# Designing a minibinder for a Sporolactobacillus competence transcription factor

The target is the competence transcription factor (CTF) from Sporolactobacillus.

Target sequence: MKTEKNYIIRPETMALVPCELSDGGRGTLVIEESAQRYIKALPKAIVAQSCGYYGSTYSGRKKVAVEMGYKSMPPICVCGELGIVFLSSMTERSDTCAWLSFSHVRQWSDNEQKGSVAVMLSRGKHIELPMHARPFGGRVMRAMQYAHQLRERMTVYDDAESSKTNDEPKRFGFKENGTFYIVDSVREDE

Starting binder: MAEELEKLLKELQSKADSEMIKLIVRYFFTILKDIKEKGDEDNEESKEELSQAIQIAKSLLKNM

Computed backbone of the complex, before any changes:
Amino acid sequence: MKTEKNYIIRPETMALVPCELSDGGRGTLVIEESAQRYIKALPKAIVAQSCGYYGSTYSGRKKVAVEMGYKSMPPICVCGELGIVFLSSMTERSDTCAWLSFSHVRQWSDNEQKGSVAVMLSRGKHIELPMHARPFGGRVMRAMQYAHQLRERMTVYDDAESSKTNDEPKRFGFKENGTFYIVDSVREDE
Amino acid sequence: MAEELEKLLKELQSKADSEMIKLIVRYFFTILKDIKEKGDEDNEESKEELSQAIQIAKSLLKNM
């Protein structure tokens, strides 16, 4: 299959995983809800290009997140109107840094034998990251708070809509020993 | 650090009126419990986790 050079993050985009392409160059495995794609651009470049497409800049989004208190490895709002917020697995300077869509993270737990975190995304897709579940969960909580704070800024002048309290159909839950999951509003967890 | 986080989480828990805040509070209580049970409080990695949790908890309280 062809390796594309350009990619714009969209609501179904779940993860940007750095990889080696078949020609030996570096690129990104893009994981979508229903497909996977190989892109001839690094994950951070895709995030930055996508910020530009939606009318912002990576540096501007990063500056705002740092000013809001997310000083190390801040989450990045790619598109506030679509609710697209990405979190990084480690420093953005690392060749192994992956980027994940906050809204698609469903469950995570330690793989103690490998010293890694197993992450379940939407549609039952899985990735594994070289970090532990506790710090990973912290990244998810930071992204959640960040996304909430941005939404509050956008709706402070628009009280006519019923968005003051979160009425989203999804909720986070967790079990003891570091297993965390996201459930729909329906009663299916147990 | 652990005592400070616990006090902040209890205050958040008593004031929480959104499911997001309740989830964050539950998560950090679980992390705090795990750190204490494993005796990790003096571990540098755990100290960083606690510091970040404290920052998040303080930010949530400020915006309430």
């Amino acid at each position: 299959m062809k390796t594309e050079k350009n990619y714009i993050i969209r609501p179904e985009t779940m993860a940007l995983v750095p990889c080696e392409l078949s020609d030996g160059g570096r690129g990104t495995l893009v994981i979508e809800e229903s497909a996977q794609r190989y892109i001839k651009a690094l994950p951070k470049a895709i995030v930055a290009q996508s910020c530009g497409y939606y009318g912002s800049t990576y540096s501007g989004r990063k500056k705002v997140a740092v000013e809001m208190g997310y000083k190390s490895m801040p989450p990045i709002c790619v598109c506030g109107e679509l609710g697209i917020v990405f979190l990084s697995s480690m420093t953005e300077r690392s060749d192994t840094c992956a980027w994940l869509s906050f809204s698609h993270v469903r469950q995570w737990s330690d793989n103690e034998q490998k010293g890694s975190v197993a992450v379940m995304l939407s549609r039952g897709k899985h990735i594994e990251l070289p970090m532990h579940a506790r710090p990973f969960g912290g990244r998810v909580m930071r992204a959640m708070q960040y996304a909430h704070q941005l939404r509050e800024r956008m709706t402070v002048y628009d009280d006519a809509e019923s968005s003051k309290t979160n009425d989203e159909p999804k909720r986070f839950g967790f079990k003891e020993n570091g297993t965390f999951y996201i459930v729909d509003s329906v009663r299916e967890d147990e | 650090m652990a005592e400070e986080l616990e006090k902040l989480l209890k205050e958040l828990q008593s004031k929480a009126d959104s499911e997001m805040i309740k989830l964050i509070v539950r998560y950090f209580f679980t992390i705090l419990k795990d750190i204490k049970e494993k005796g990790d409080e003096d571990n540098e990695e755990s100290k960083e986790e606690l510091s970040q949790a404290i920052q998040i908890a303080k930010s949530l309280l400020k915006n309430m």

Every structure and effect reported here is computed, not measured.

## Y27D

Y27, on the binder's second helix, lies against the target's G137, M141 and F180 and hydrogen bonds to the backbone of R134 and G138. With aspartate there, predicted affinity worsens.

The variant has no reliable pose. A short, charged side chain is probably a poor substitute for a ring on this largely nonpolar surface.

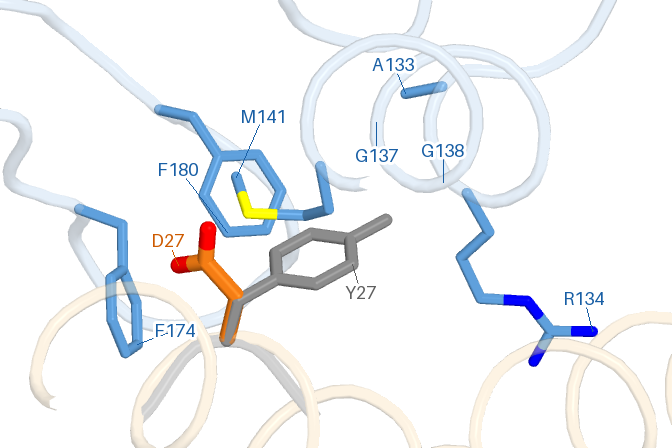
Y27D overlaid on the earlier pose near the target's G137, G138, M141 and F180, with the old side chain gray, the new one orange and target residues blue. Each close-up shows one of several predicted models, with close polar atoms joined by dashes; a bond that most other predictions lack is treated as absent in the text.

## L23M/S59T

L23 rests on the target's M144 and F172, while S59, on the binder's third helix, hydrogen bonds to Q145 and Q149. If the binder takes on both swaps, its predicted engagement is about the same, so the incumbent stays.

M23 keeps leucine's partners, as suits a similarly greasy residue. T59 only grazes the glutamines and M68.

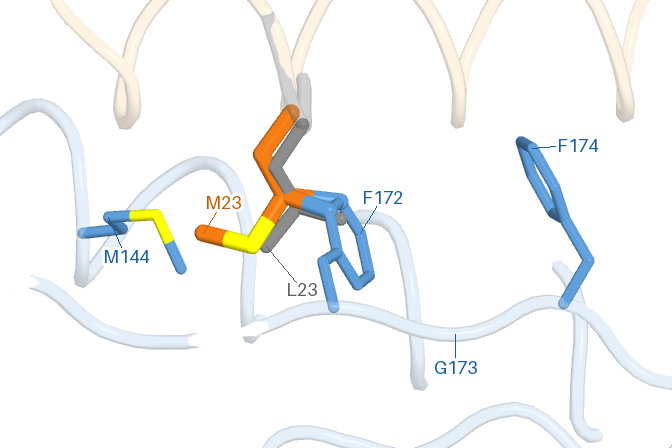
L23M beside the target's M144 and F172.

## L23M/Y27H

This variant pairs methionine at 23, where leucine meets the target's M144 and F172, with histidine in place of the tyrosine covering G137, M141 and F180. Predicted affinity falls below the incumbent's.

No dependable pose emerges. Since M23 is tolerated alongside T59, suspicion falls on histidine, a smaller and more polar ring.

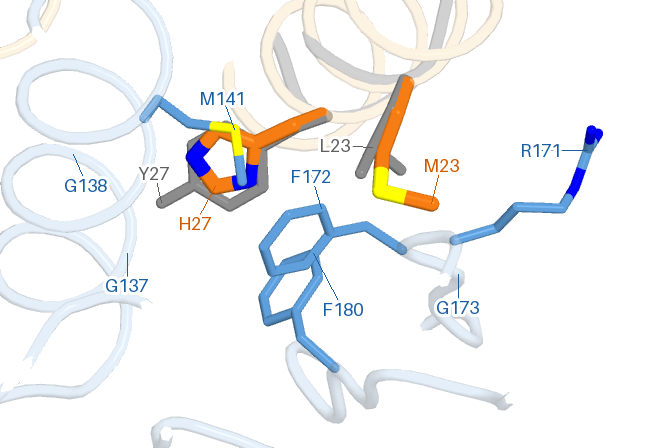
Y27H/L23M overlaid on the earlier pose near the target's G137, M141, F172 and F180.

## E49F

E49, on the third helix, contacts the target's R134 and P135 and forms a salt bridge with the arginine. In the computational screen, E49F is predicted to weaken binding.

The pose becomes uncertain. Phenylalanine cannot pair with arginine's charge, which suggests the salt bridge helps position the binder.

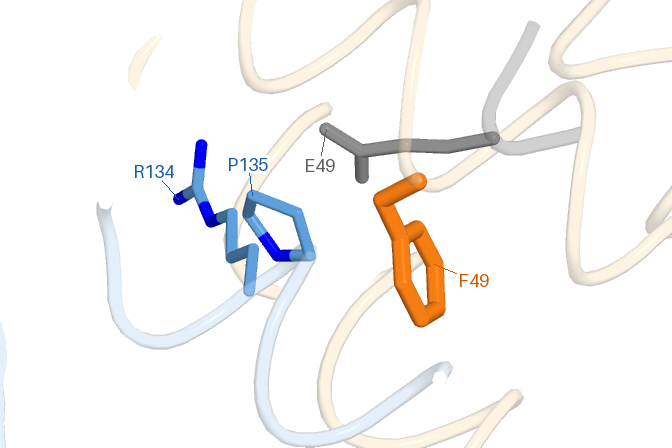
E49F near the target's R134 and P135.

## Y27F/F28H

Y27 hydrogen bonds to the target's backbone at R134 and G138, and neighboring F28 touches M141. The prediction for this pair is favorable, and it becomes the incumbent.

F27 gives up those bonds but lies on G137, G138, M141 and F180, while H28 still meets M141. Glycines leave room for a flat ring to sit close, apparently without needing a hydroxyl. Either swap could supply the gain.

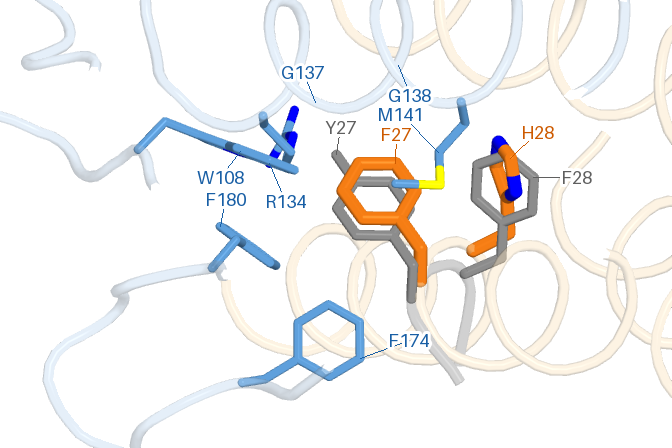
Y27F/F28H by the target's G137, G138, M141 and F180.

## L23F

L23 now touches the target's M141, M144 and F172. For the L23F variant, predicted binding strength grows, and the swap is kept.

The ring retains those partners and adds W108, G173, F180 and I182, while the binder's E19 and M20 also meet F172. Phenylalanine seems to fill a hydrophobic pocket that leucine only partly occupies.

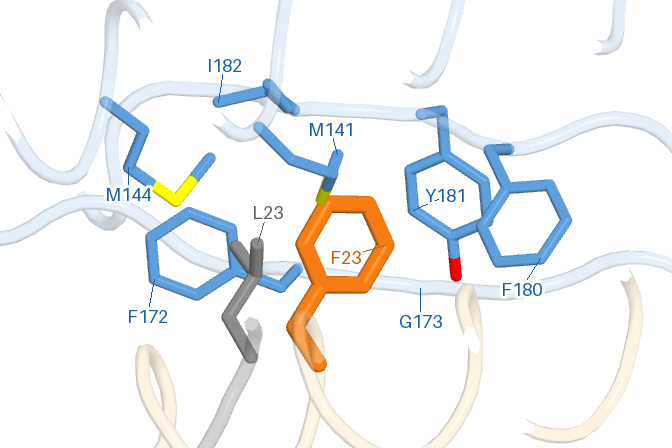
L23F among the target's M141, M144, F172, F180 and I182.

## F23D/E49D

F23 sits in that pocket, and E49 pairs with the target's R134. With aspartate at both, predicted affinity worsens sharply.

The model finds no convincing pose. Burying a charge among methionines and aromatic rings is probably costly, though the shorter acid at 49 may contribute.

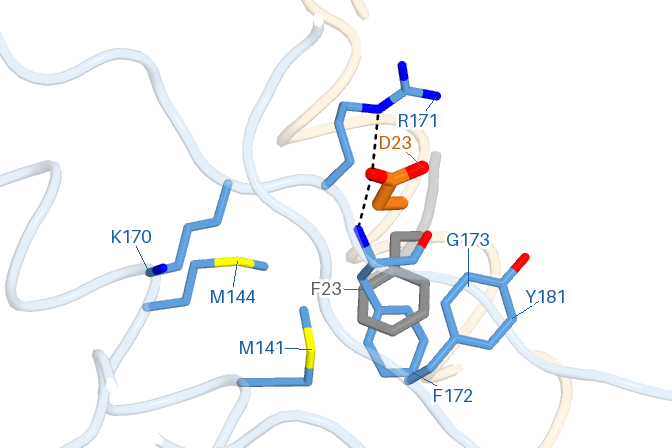
F23D near the target's M141, M144 and F172.

## E45Y

The binder's E45 only brushes the target's P135. If it becomes tyrosine, engagement is expected to suffer.

Y45 makes just glancing contact with R134 and P135. Elsewhere, S46 loses its hydrogen bond to R134, F23 loses W108 and Q52 loses R142. Removing an acid near R134 may also hurt.

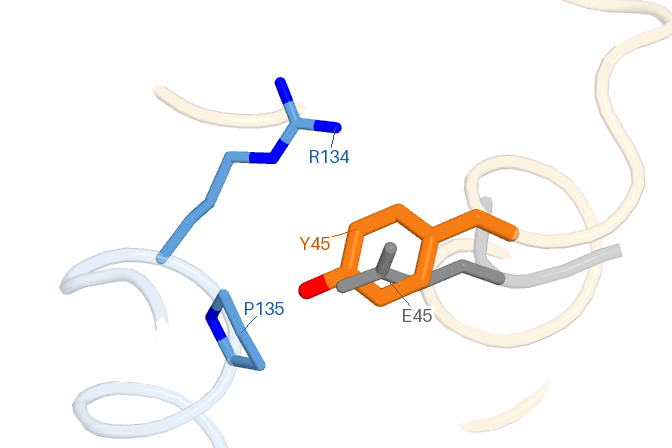
E45Y near the target's R134 and P135.

## I24Q/Q52N

I24 lies against the target's M141 and M144, and Q52 against R142. Predicted affinity rises above the incumbent's, and both swaps carry forward.

Q24 still touches both methionines and adds a hydrogen bond to the backbone of M141, while N52 stays on R142. The binder's R26 also reaches F180, and N63 bonds to E152. Glutamine's mix of carbon chain and polar tip may suit position 24, but its effect is not isolated.

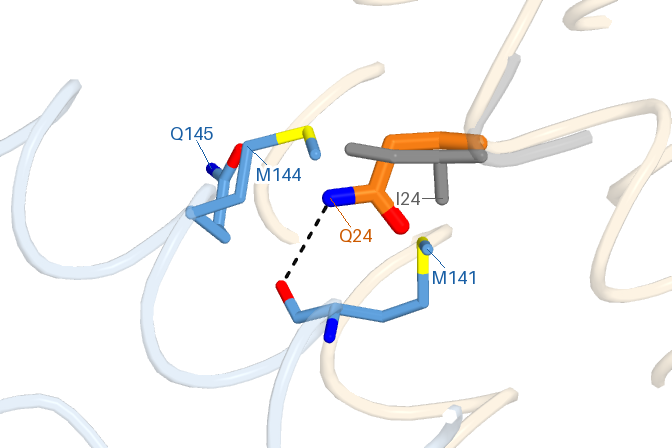
I24Q beside the target's M141 and M144.

## Q55F/N63Q

On the third helix, Q55 skims the target's G69 and N63 hydrogen bonds to E152. The screen predicts stronger binding for this variant, making it the incumbent.

F55 settles against M68, G69 and Y70, and the longer Q63 bonds to Q145 and H148 instead of E152. Both look well matched, a ring on a nonpolar patch and an amide among polar partners, so neither gets sole credit.

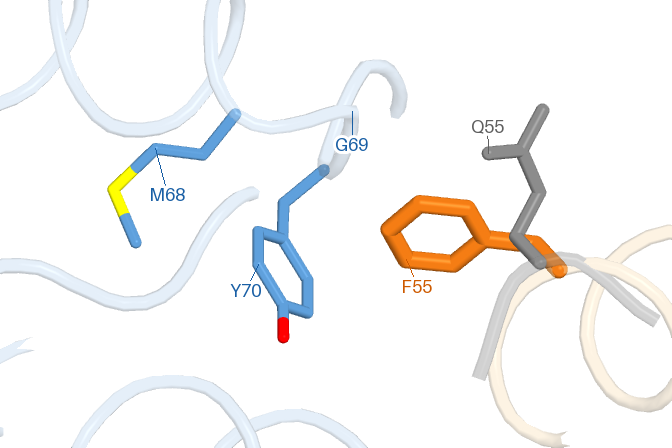
Q55F against the target's M68, G69 and Y70.

## T30K/S59N

T30 is in marginal contact with the target's F180, and S59 hydrogen bonds to Q145 and Q149. The modelled effect is unfavorable, and both swaps are dropped.

K30 reaches F180, but N59 loses serine's bonds and I56 slips off Q145. Lost bonds alone are a weak explanation, because the T59 variant also lacks them and holds level. Asparagine's shape or lysine's charge may matter.

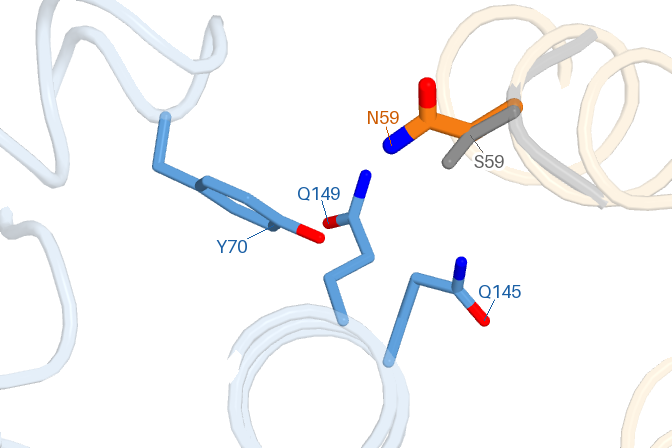
S59N near the target's Y70, Q145 and Q149.

## I31W

The binder's I31 leans on the target's R134. With tryptophan there, computed binding strength shrinks.

W31 still touches R134, and I35 and D40 gain contact with it, while N52 loses a hydrogen bond to R142. These mixed changes do not clearly explain the result.

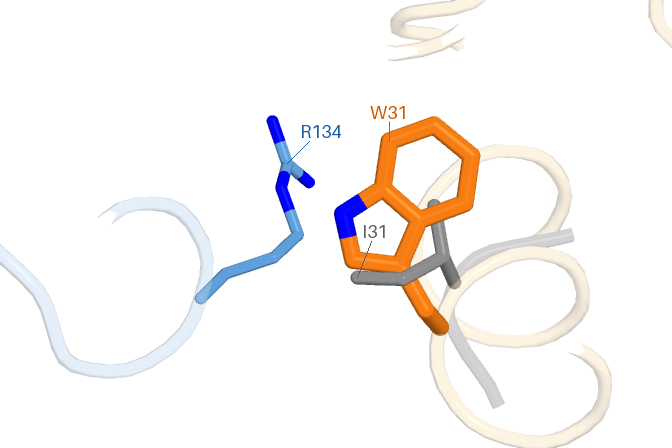
I31W next to the target's R134.

## F23I/E49W

F23 fills the pocket between the target's M141, M144 and F172, and E49 holds its salt bridge to R134. Predicted affinity for this variant drops steeply.

I23 touches M144, K170 and F172 but loses W108, M141, F180 and I182. W49 contacts R134 without a charge to offer. Two anchors appear to weaken at once.

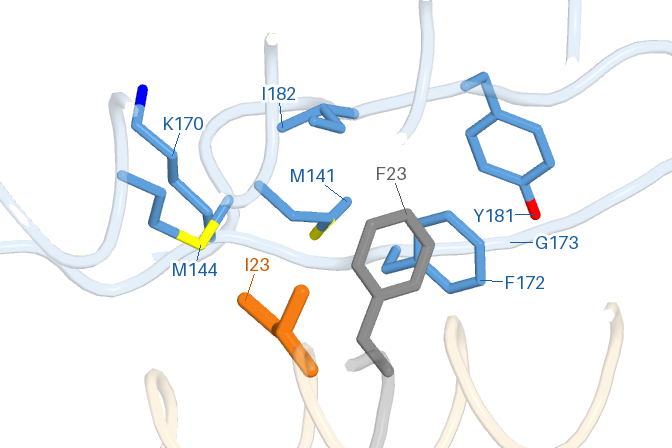
F23I near the target's M141, M144, F172 and I182.

## F27Y/F55Q

F27 covers the target's G137, G138, M141 and F180, while F55 lies on M68, G69 and Y70. Restoring both starting residues is predicted to impair engagement.

Y27 regains its backbone hydrogen bonds, but Q55 keeps only G69. The restored bonds evidently do not make up for what is lost, although the cost cannot be split between the swaps.

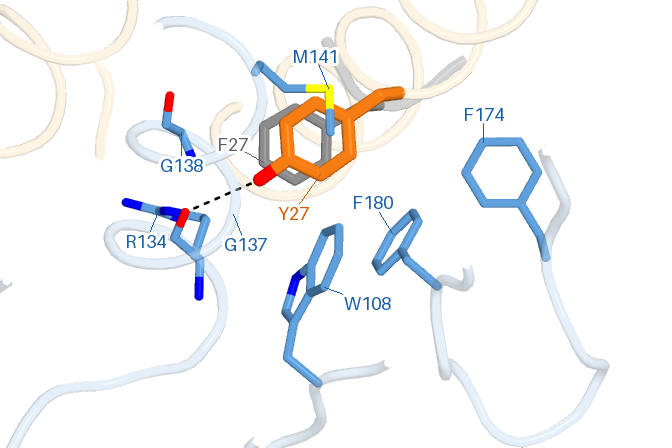
F27Y by the target's R134, G137, G138 and M141.

## F23W/E49D

The same two anchors change again: F23 in the target's hydrophobic pocket and E49 at R134. Predicted affinity ends up far below the incumbent's.

D49 preserves the salt bridge, whereas W23 retains only I182 of phenylalanine's partners. Tryptophan is probably too large for the pocket, though D49 is never tested alone.

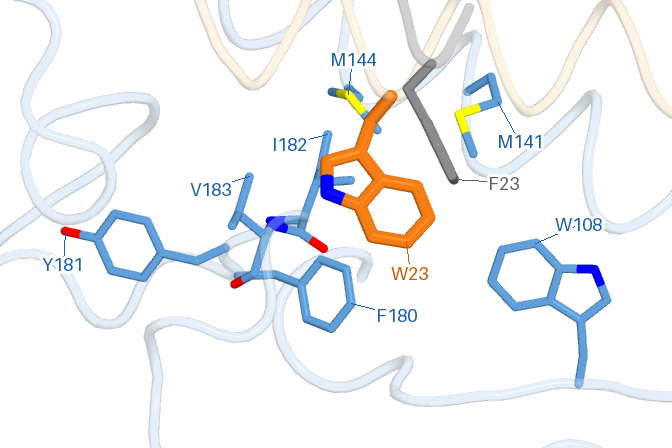
F23W near the target's W108, M141, M144 and I182.

## E19P

E19, early in the second helix, scarcely contacts the target's F172. The screen predicts essentially unchanged binding with proline, and the incumbent stays.

P19 is just as peripheral. Proline is often tolerated near the start of a helix, which may be why it costs little.

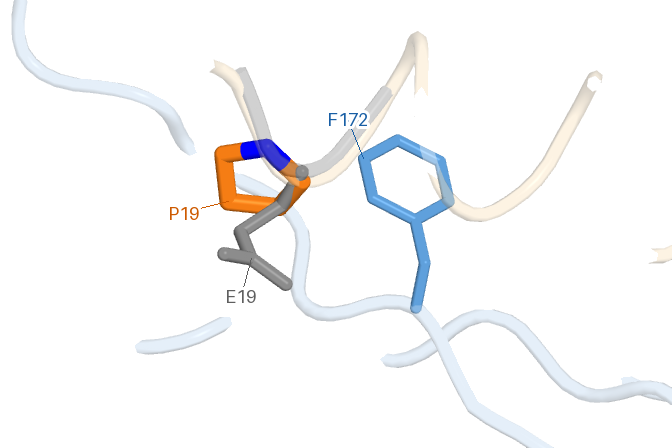
E19P near the target's F172.

## S46G

In the incumbent, S46 on the third helix has no consistent contact with the target. For the S46G variant, predicted binding strength grows, and the swap is kept.

G46 has no consistent contact either, but T30 meets the target's F180, I35 touches R134, and D40 forms a salt bridge with R134. Removing the side chain may let the helices settle differently. Similar contacts appear in losing variants, however, so they do not fully explain the gain.

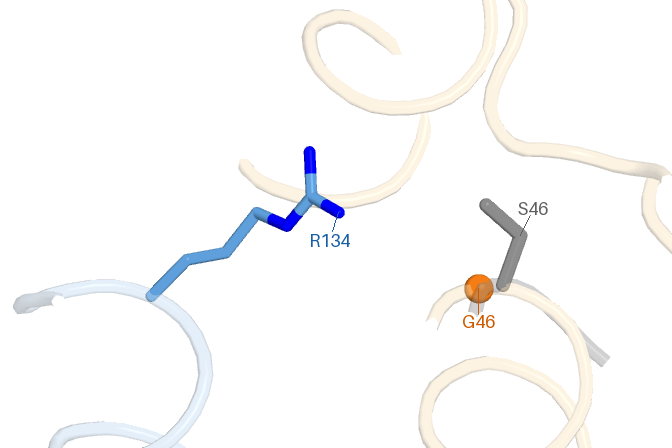
S46G near the target's R134.

## The final design

The best design carries L23F/I24Q/Y27F/F28H/S46G/Q52N/Q55F/N63Q. It is predicted to bind far better than the start, with a confidently modelled interface.

Final binder: MAEELEKLLKELQSKADSEMIKFQVRFHFTILKDIKEKGDEDNEEGKEELSNAIFIAKSLLKQM

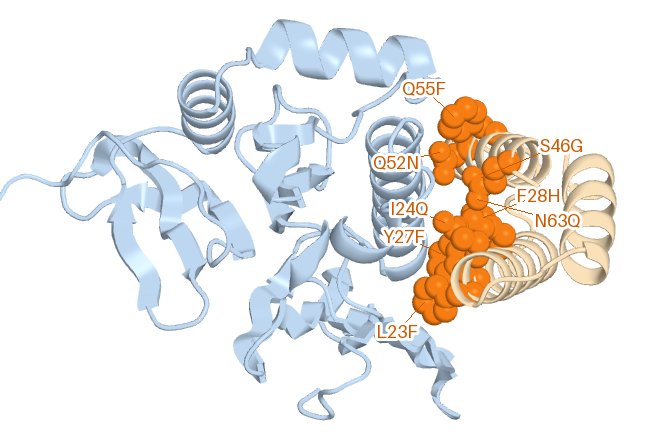
The final complex, with the target pale blue, the binder pale orange and side chains that differ from the start as orange spheres.

## What this target wants from a binder

The predictions favor a hydrophobic center built on two phenylalanines. The binder's F23 fills the pocket formed by the target's M141, M144, F172, F180 and I182, while F27 lies over G137 and G138. Beside them, M20 adds nonpolar contact and Q24 bonds to the backbone of M141. Variants with aspartate, isoleucine or tryptophan at 23 do much worse, though each also alters 49. At 27, the predictions discourage aspartate and probably histidine.

The target's R134 appears to want acidic partners, supplied by the binder's E49, D34 and D40, with I31 and I35 alongside. Aromatic swaps at 31, 45 and 49 are each disfavored, while glycine at 46 is favored.

Along the third helix, the preferred design sets F55 against the target's G69 and Y70, with I56 and L60 on Q145. Polar N52, S59 and Q63 hydrogen bond to R142, Q145, H148 and Q149. The swaps at 52, 55 and 63 each arrive in a pair, so the predictions support the combination more firmly than any one of them.